# Designing a minibinder for a MobA/MobL family protein

Our target was a MobA/MobL family protein from Negativicutes.

Target sequence: MALYYFGNHPHAKRADGTKINTRAHYDYICRQGLYANMKGKKEDLVFTCSGNLPGWAQDAGEFWDAAEENRRAKGRAYREIRMGLQEELSLDDNIALVEDFLKESGIGKNHAFTYAIHDKEAAYDHDHRNIHCHLMFCEKSIEKDRPLGPDMYFKQYAVNQHGEPCSGYLADRYYQSHYGNAAMRKM

Starting binder: MIYLFFSLEGSDDEEEAERIFRVFARLFLRYIRENNSDEPIRIKFRFDADGDIYEPFADNLEELLR

Computed backbone of the complex, before any changes:
């Protein structure tokens, strides 16, 4: 018998309902920063990838810092999908599965993301592996040919017919079509 | 027997969440079959985490993907 998992979860919270810092969660899944030498979890990181980062972000860490800094106090900066991967597949085939998922789900088109693949010994069977992917993604869908600076990237605003930010009441309906649907609205 | 467990939390758009899960399930099935596994795949669901287990809307992956 084999058991696989697919989870779709909002921005992680503590027991008191406060949001866990976005950069800290990124560092955690990527086994870096304060988590680079975490005891009991070492060596399980086998792959990490980030994509769709805006030009102002020099790396994923800078992006997730900006996401946290620009998050409203009660808002979320990301959603996380956790996927059980198959121990029978090579690492390359498991990566291909994750990349195909990003493509076919639409997340990989216009959402900034980071994913990390962990490979560890199964808790109740030392002869088996437990391979998981953690996928963080920003719920904002941003067209790549109009990158916005960090102060504007996470805000809801209208754009004119030339793709330039403008007053919401003076704008065309571009704002509604780009952020209303792509943000999954039910935050 | 292979079990694929789906957990959803904090979503008001279950239809979109199900669509995204179906994308994963389709890819999961394709990759597992290409490695010559013919085992039946049974789907189990959990919504809103923490023990809310729903009956599957399909008993196997091929039925789910119909």
């Amino acid at each position: 018998m084999a058991l696989y998992y697919f989870g779709n979860h909002p921005h992680a919270k503590r027991a008191d309902g406060t949001k866990i810092n976005t950069r800290a969660h990124y560092d955690y899944i990527c086994r870096q920063g304060l988590y680079a030498n975490m005891k009991g979890k070492k060596e399980d990181l086998v792959f990490t990838c980030s994509g769709n980062l805006p030009g102002w972000a020099q790396d994923a860490g800078e992006f997730w810092d900006a996401a946290e800094e620009n998050r409203r106090a009660k808002g979320r900066a990301y959603r996380e999908i956790r996927m059980g991967l198959q121990e029978e597949l090579s690492l390359d085939d498991n990566i291909a599965l994750v990349e195909d998922f990003l493509k076919e789900s639409g997340i990989g088109k216009n959402h900034a993301f980071t994913y990390a693949i962990h490979d560890k010994e199964a808790a109740y069977d030392h002869d088996h592996r437990n391979i998981h992917c953690h996928l963080m993604f920003c719920e904002k869908s941003i067209e790549k040919d109009r990158p916005l600076g960090p102060d504007m990237y996470f805000k809801q605003y209208a754009v004119n017919q030339h793709g330039e930010p403008c007053s919401g009441y003076l704008a065309d309906r571009y704002y509604q079509s780009h952020y209303g649907n792509a943000a999954m609205r039910k935050m | 027997m292979i079990y694929l467990f789906f957990s959803l939390e904090g979503s008001d758009d279950e239809e979109e969440a199900e669509r995204i899960f179906r994308v994963f399930a389709r890819l999961f099935l394709r990759y597992i079959r290409e490695n010559n596994s013919d085992e039946p795949i049974r789907i189990k669901f959990r919504f809103d985490a923490d023990g809310d287990i729903y009956e599957p809307f399909a008993d196997n992956l091929e039925e789910l993907l119909r």

All the structures and outcomes here were computed, and none was measured in an experiment.

## Step 1

As a result of L4→H and F28→W in the binder, predicted affinity decreased. Both positions still touched target Y4, and W28 added a hydrogen bond to the backbone of target G84. However, binder L8 left target N8, and binder F24 left target L97. A polar histidine or a bulkier ring may have disturbed the fit. The starting design remained the current lead.

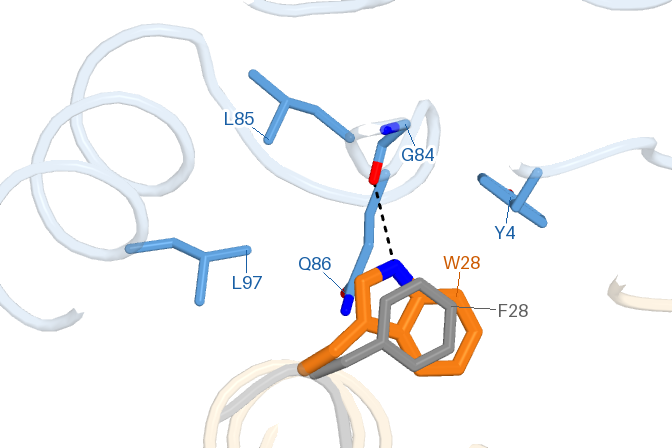
F28→W beside target Y4, G84 and Q86, with the old side chain gray, the new one orange and the target's residues blue. In every panel, a dashed line is a polar contact in that particular model; the text counts only contacts that most of the models share.

## Step 2

For E9→Y, A17→H and R30→N, the model expected binding to fall. Binder E9, in the first strand, had paired its backbone with target N8. Tyrosine paired with target E80 instead, and the binder shifted. H17 reached target F6, while N30 made no lasting contact. The altered pairing may explain the loss.

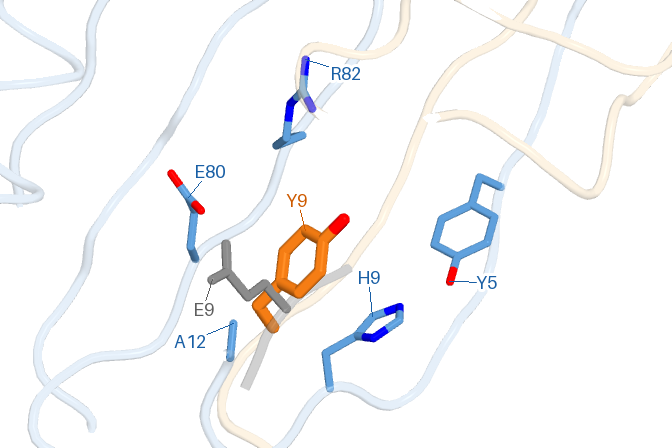
E9→Y near target H9, E80 and R82, with the old binder laid onto the new pose.

## Step 3

The computed verdict on R19→T and I20→L was a loss of binding. In the binder's first helix, L20 kept target F101 and added target F6, but the short threonine gave up arginine's hydrogen bond to the backbone of target S105. Binder E9 also came unpaired from target N8, so lost hydrogen bonds perhaps outweighed the extra packing.

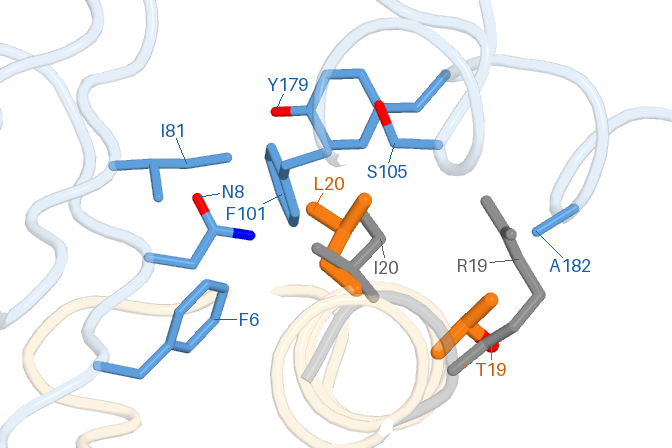
I20→L and R19→T near target F6, F101 and S105.

## Step 4

In the variant with A17→P and F24→H, predicted recognition of the target was far poorer than in the current lead. The binder could not be placed reliably, so we can only reason from chemistry. Its F24 had nestled among target F6, M83, L97 and F101, a greasy patch ill suited to histidine, and proline may have broken the helix.

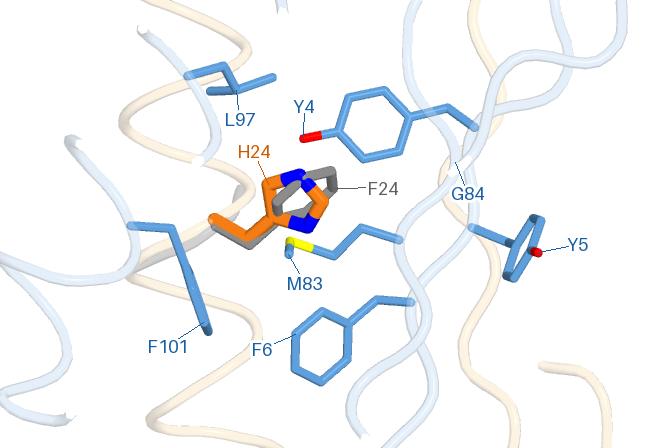
F24→H with target F6, M83, L97 and F101.

## Step 5

With F5→V and A17→L, modelled affinity decreased. V5 preserved the strand pairing and touched target L3 and Y5, while L17 leaned on target N8. But target R79 exchanged hydrogen bonds to the binder's backbone at E9 and G10 for salt bridges with binder D12 and D13. D13 also lay near target E139, where like charges may have repelled.

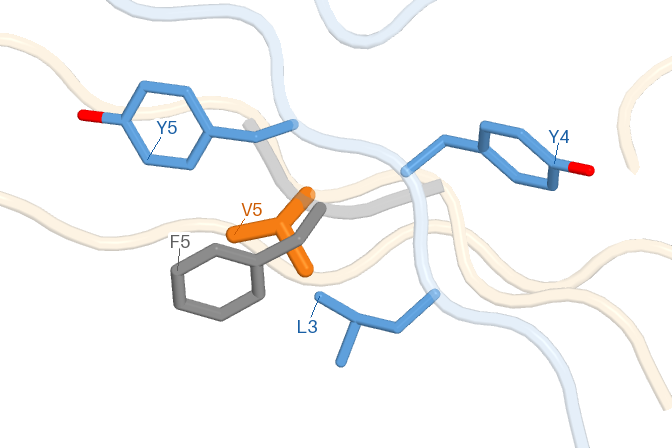
F5→V beside target L3, Y4 and Y5.

## Step 6

For S11→F and N35→Q, binding was expected to fall. Q35 rested against target L89 just as asparagine had. In the loop, serine had grazed target R79, whereas F11 settled on target N8. Binder L8 lost that same residue and binder F21 lost target F6, suggesting that the new ring displaced useful contacts.

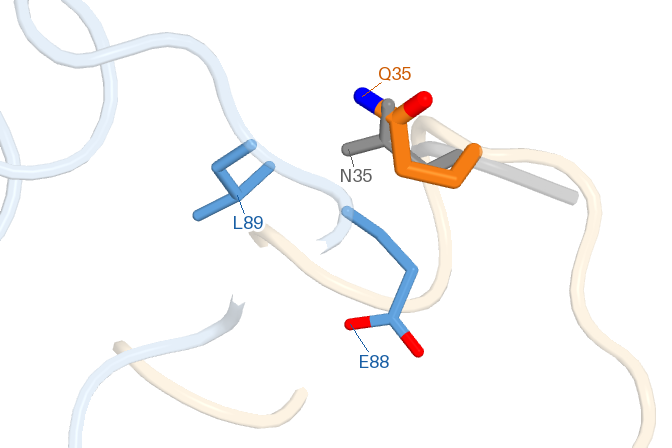
N35→Q beside target E88 and L89.

## Step 7

The prediction for L8→K and F21→Y was a large loss of binding. Leucine had lain against target N8, which lysine scarcely reached, while Y21 kept the contact with target F6. Both substitutions added polarity, possibly at a cost to the packing between the binder's strand and helix. The contacts alone did not explain so large a drop.

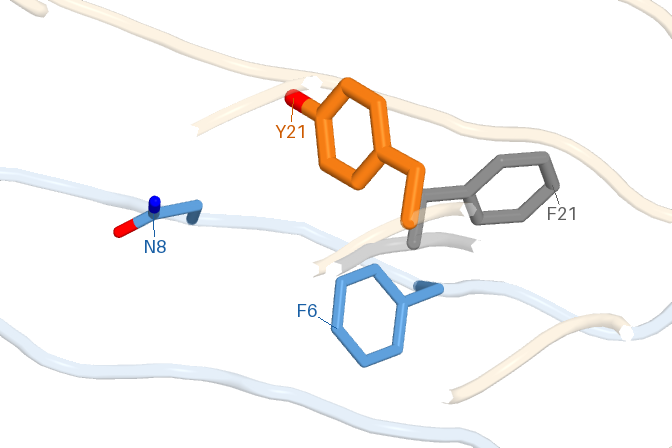
F21→Y beside target F6 and N8.

## Step 8

In the variant with E9→I and F24→G, modelled recognition was far poorer than in the current lead. Glycine removed the ring from the target's hydrophobic patch, leaving only a faint contact with target F101. The binder shifted, and I9 paired with target E80 in place of N8. An emptied patch and a more flexible helix were plausible causes.

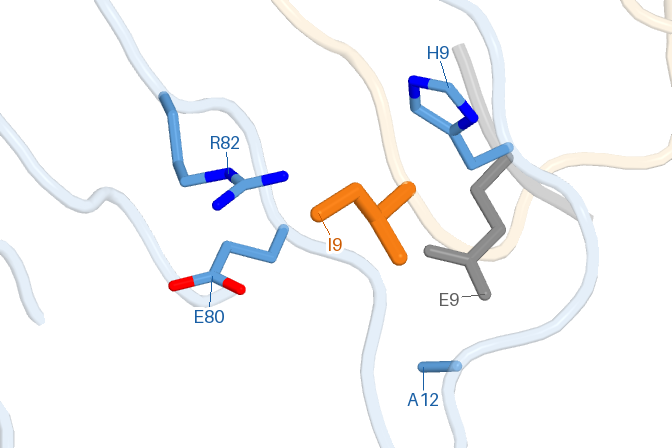
E9→I near target H9, A12 and E80, with the old binder laid onto the new pose.

## Step 9

As a result of M1→F, E9→T and F21→W, predicted affinity increased, and this design became the current lead. Notice that threonine, unlike tyrosine or isoleucine, preserved glutamate's hydrogen bonds to target N8, H9 and R79. Being small, polar and comfortable in strands, it may have suited this spot. W21 offered target F6 a broader ring, while F1 lost methionine's backbone bond to target A2. We cannot credit any one substitution.

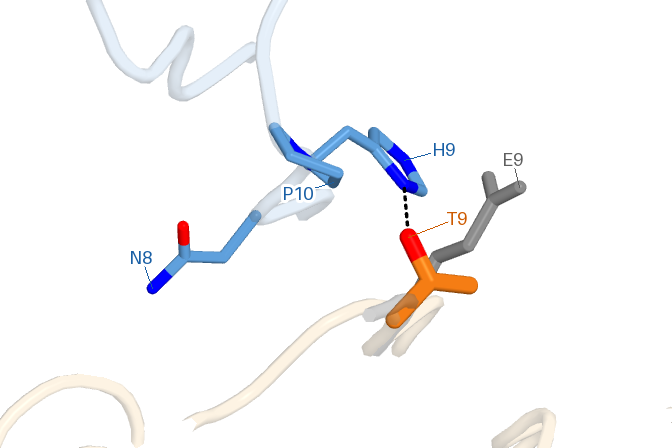
E9→T beside target N8, H9 and P10.

## Step 10

For F5→I, F6→W and F28→Y, the model expected binding to fall steeply. I5 kept its backbone pairing and added target L3, W6 still met target F6, and Y28 reached beyond target Y4 to L85 and Q86. Although binder I32 lost target Q86, the contacts offered little explanation. The larger rings may have strained the binder's core.

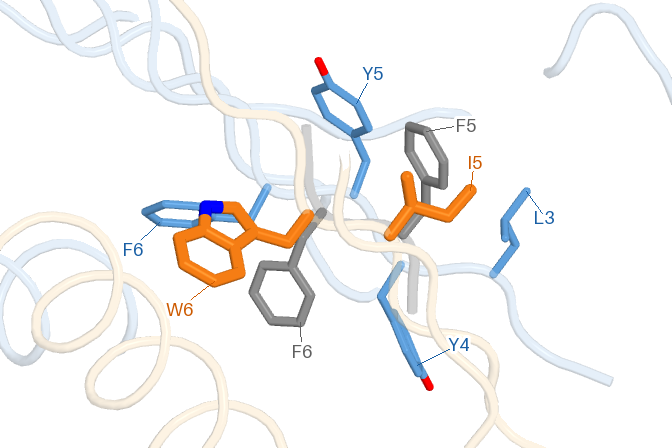
F5→I and F6→W along target L3, Y4, Y5 and F6.

## Step 11

The computed call for I20→L, V23→I and L27→H was a large loss of binding. L20 again added target F6, and I23 kept valine's partners. H27 formed a hydrogen bond with target E104 but surrendered leucine's hydrophobic contact with target F101. Binder S7 and T9 also came unpaired from target N8. Either loss could have mattered.

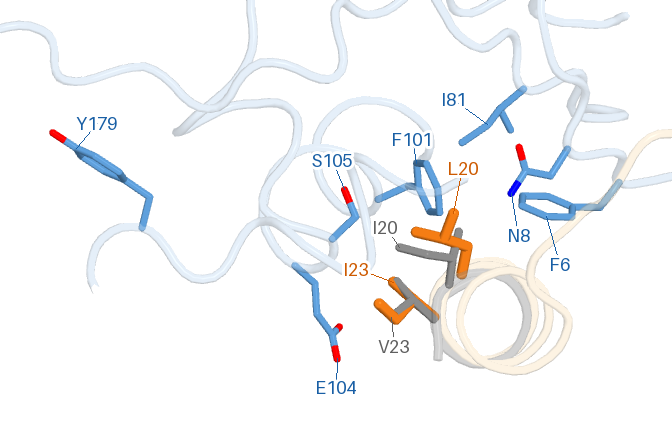
I20→L and V23→I near target F6, F101, E104 and S105.

## Step 12

In the variant with S7→E and D50→N, predicted recognition improved over the current lead, and both substitutions were carried forward. Serine had held target F6 and N8 through its backbone. Glutamate kept those bonds, stretched along target Y5 and H9, and hydrogen-bonded to Y5. Position 50 had no stable target contact before or after, so E7 seemed the likelier contributor, though it was never tested alone.

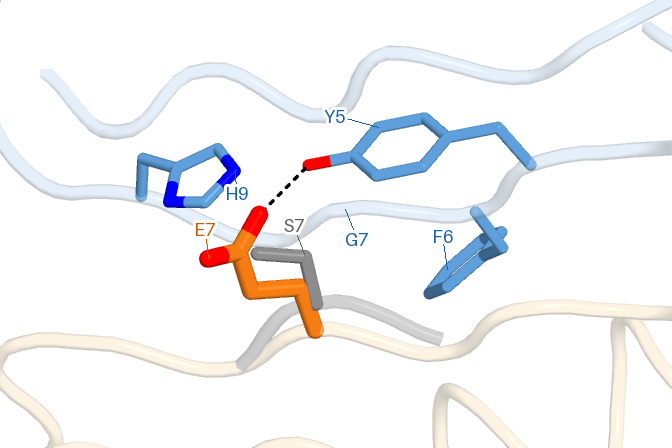
S7→E beside target Y5, F6 and H9.

## Step 13

Following E7→R and N35→L, modelled affinity decreased sharply. Arginine still lay along target Y5 and H9, but the hydrogen bond to Y5 disappeared. L35 kept target L89 and also met target E88. Losing a hydrogen-bond acceptor may have hurt, as may setting a greasy side chain beside an acid.

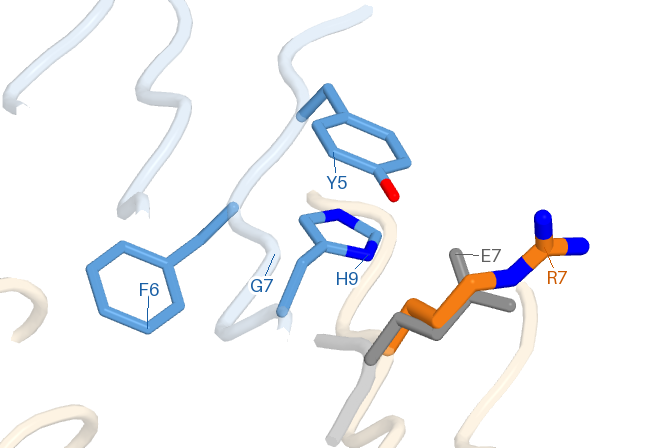
E7→R beside target Y5, F6 and H9.

## Step 14

For L8→I and I32→M, the model expected binding to rise, and both joined the current lead. Position 8 traded target N8 for target F6, a more natural partner for a hydrocarbon. The flexible M32 retained target Y4 and Q86. Binder T9 gained contact with target H9 and P10, and binder Y31 hydrogen-bonded to the backbone of target L97, suggesting a snugger fit overall.

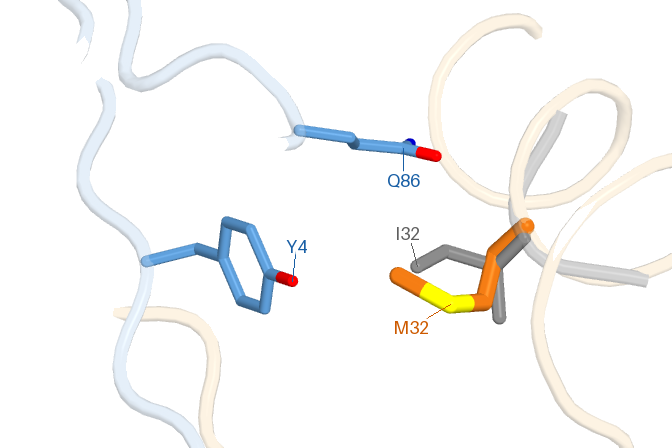
I32→M beside target Y4 and Q86.

## Step 15

The prediction for L4→T, R30→V and M32→E was a large loss of binding, so none was kept. T4 lost leucine's contact with target Y5, and V30 lost arginine's salt bridge to target E104. E32 left target Y4 and brought its negative charge close to target E88. The binder shifted, probably through some mix of repulsion and lost contacts.

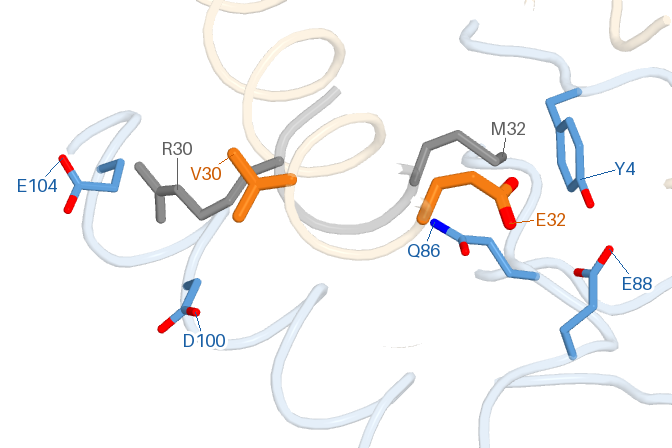
M32→E and R30→V near target Y4, Q86, E88 and E104.

## What this target wants

The best design came from step 14 and was predicted to bind far better than the start. It carried M1→F, S7→E, L8→I, E9→T, F21→W, I32→M and D50→N.

Final binder: FIYLFFEITGSDDEEEAERIWRVFARLFLRYMRENNSDEPIRIKFRFDANGDIYEPFADNLEELLR

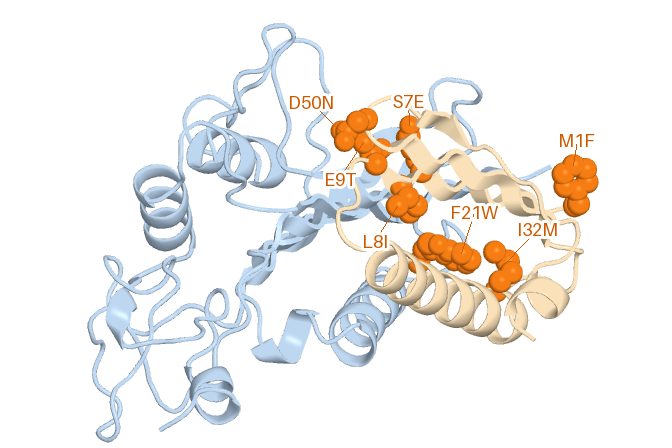
The whole final complex, with the target pale blue, the binder pale orange and the side chains that differ from the start as orange spheres.

So what should we take away? Substitutions always came in groups, which makes each preference an inference. First, the predictions favored a binder strand whose positions 3, 5, 7 and 9 paired with the target's backbone from A2 to N8. Along it, they preferred a hydrogen-bond acceptor at 7 for target Y5, a small polar threonine at 9 for target H9, and aliphatic residues at 4 and 8.

Second, they favored a largely hydrophobic helix face. Binder W21 and F24 covered target F6, binder I20, V23, F24 and L27 surrounded target F101, and binder F28 and M32 met target Y4. At the acidic rim, binder R30 paired with target E104, and binder Y31 hydrogen-bonded to target D100.

Finally, the predictions disfavored designs with polar residues at binder positions 4, 8 or 27, histidine or glycine at 24, proline within the helix, arginine at 7, or an acid at 32 near target E88. Extra contacts were no guarantee of better predicted binding, particularly when the strand pairing slipped.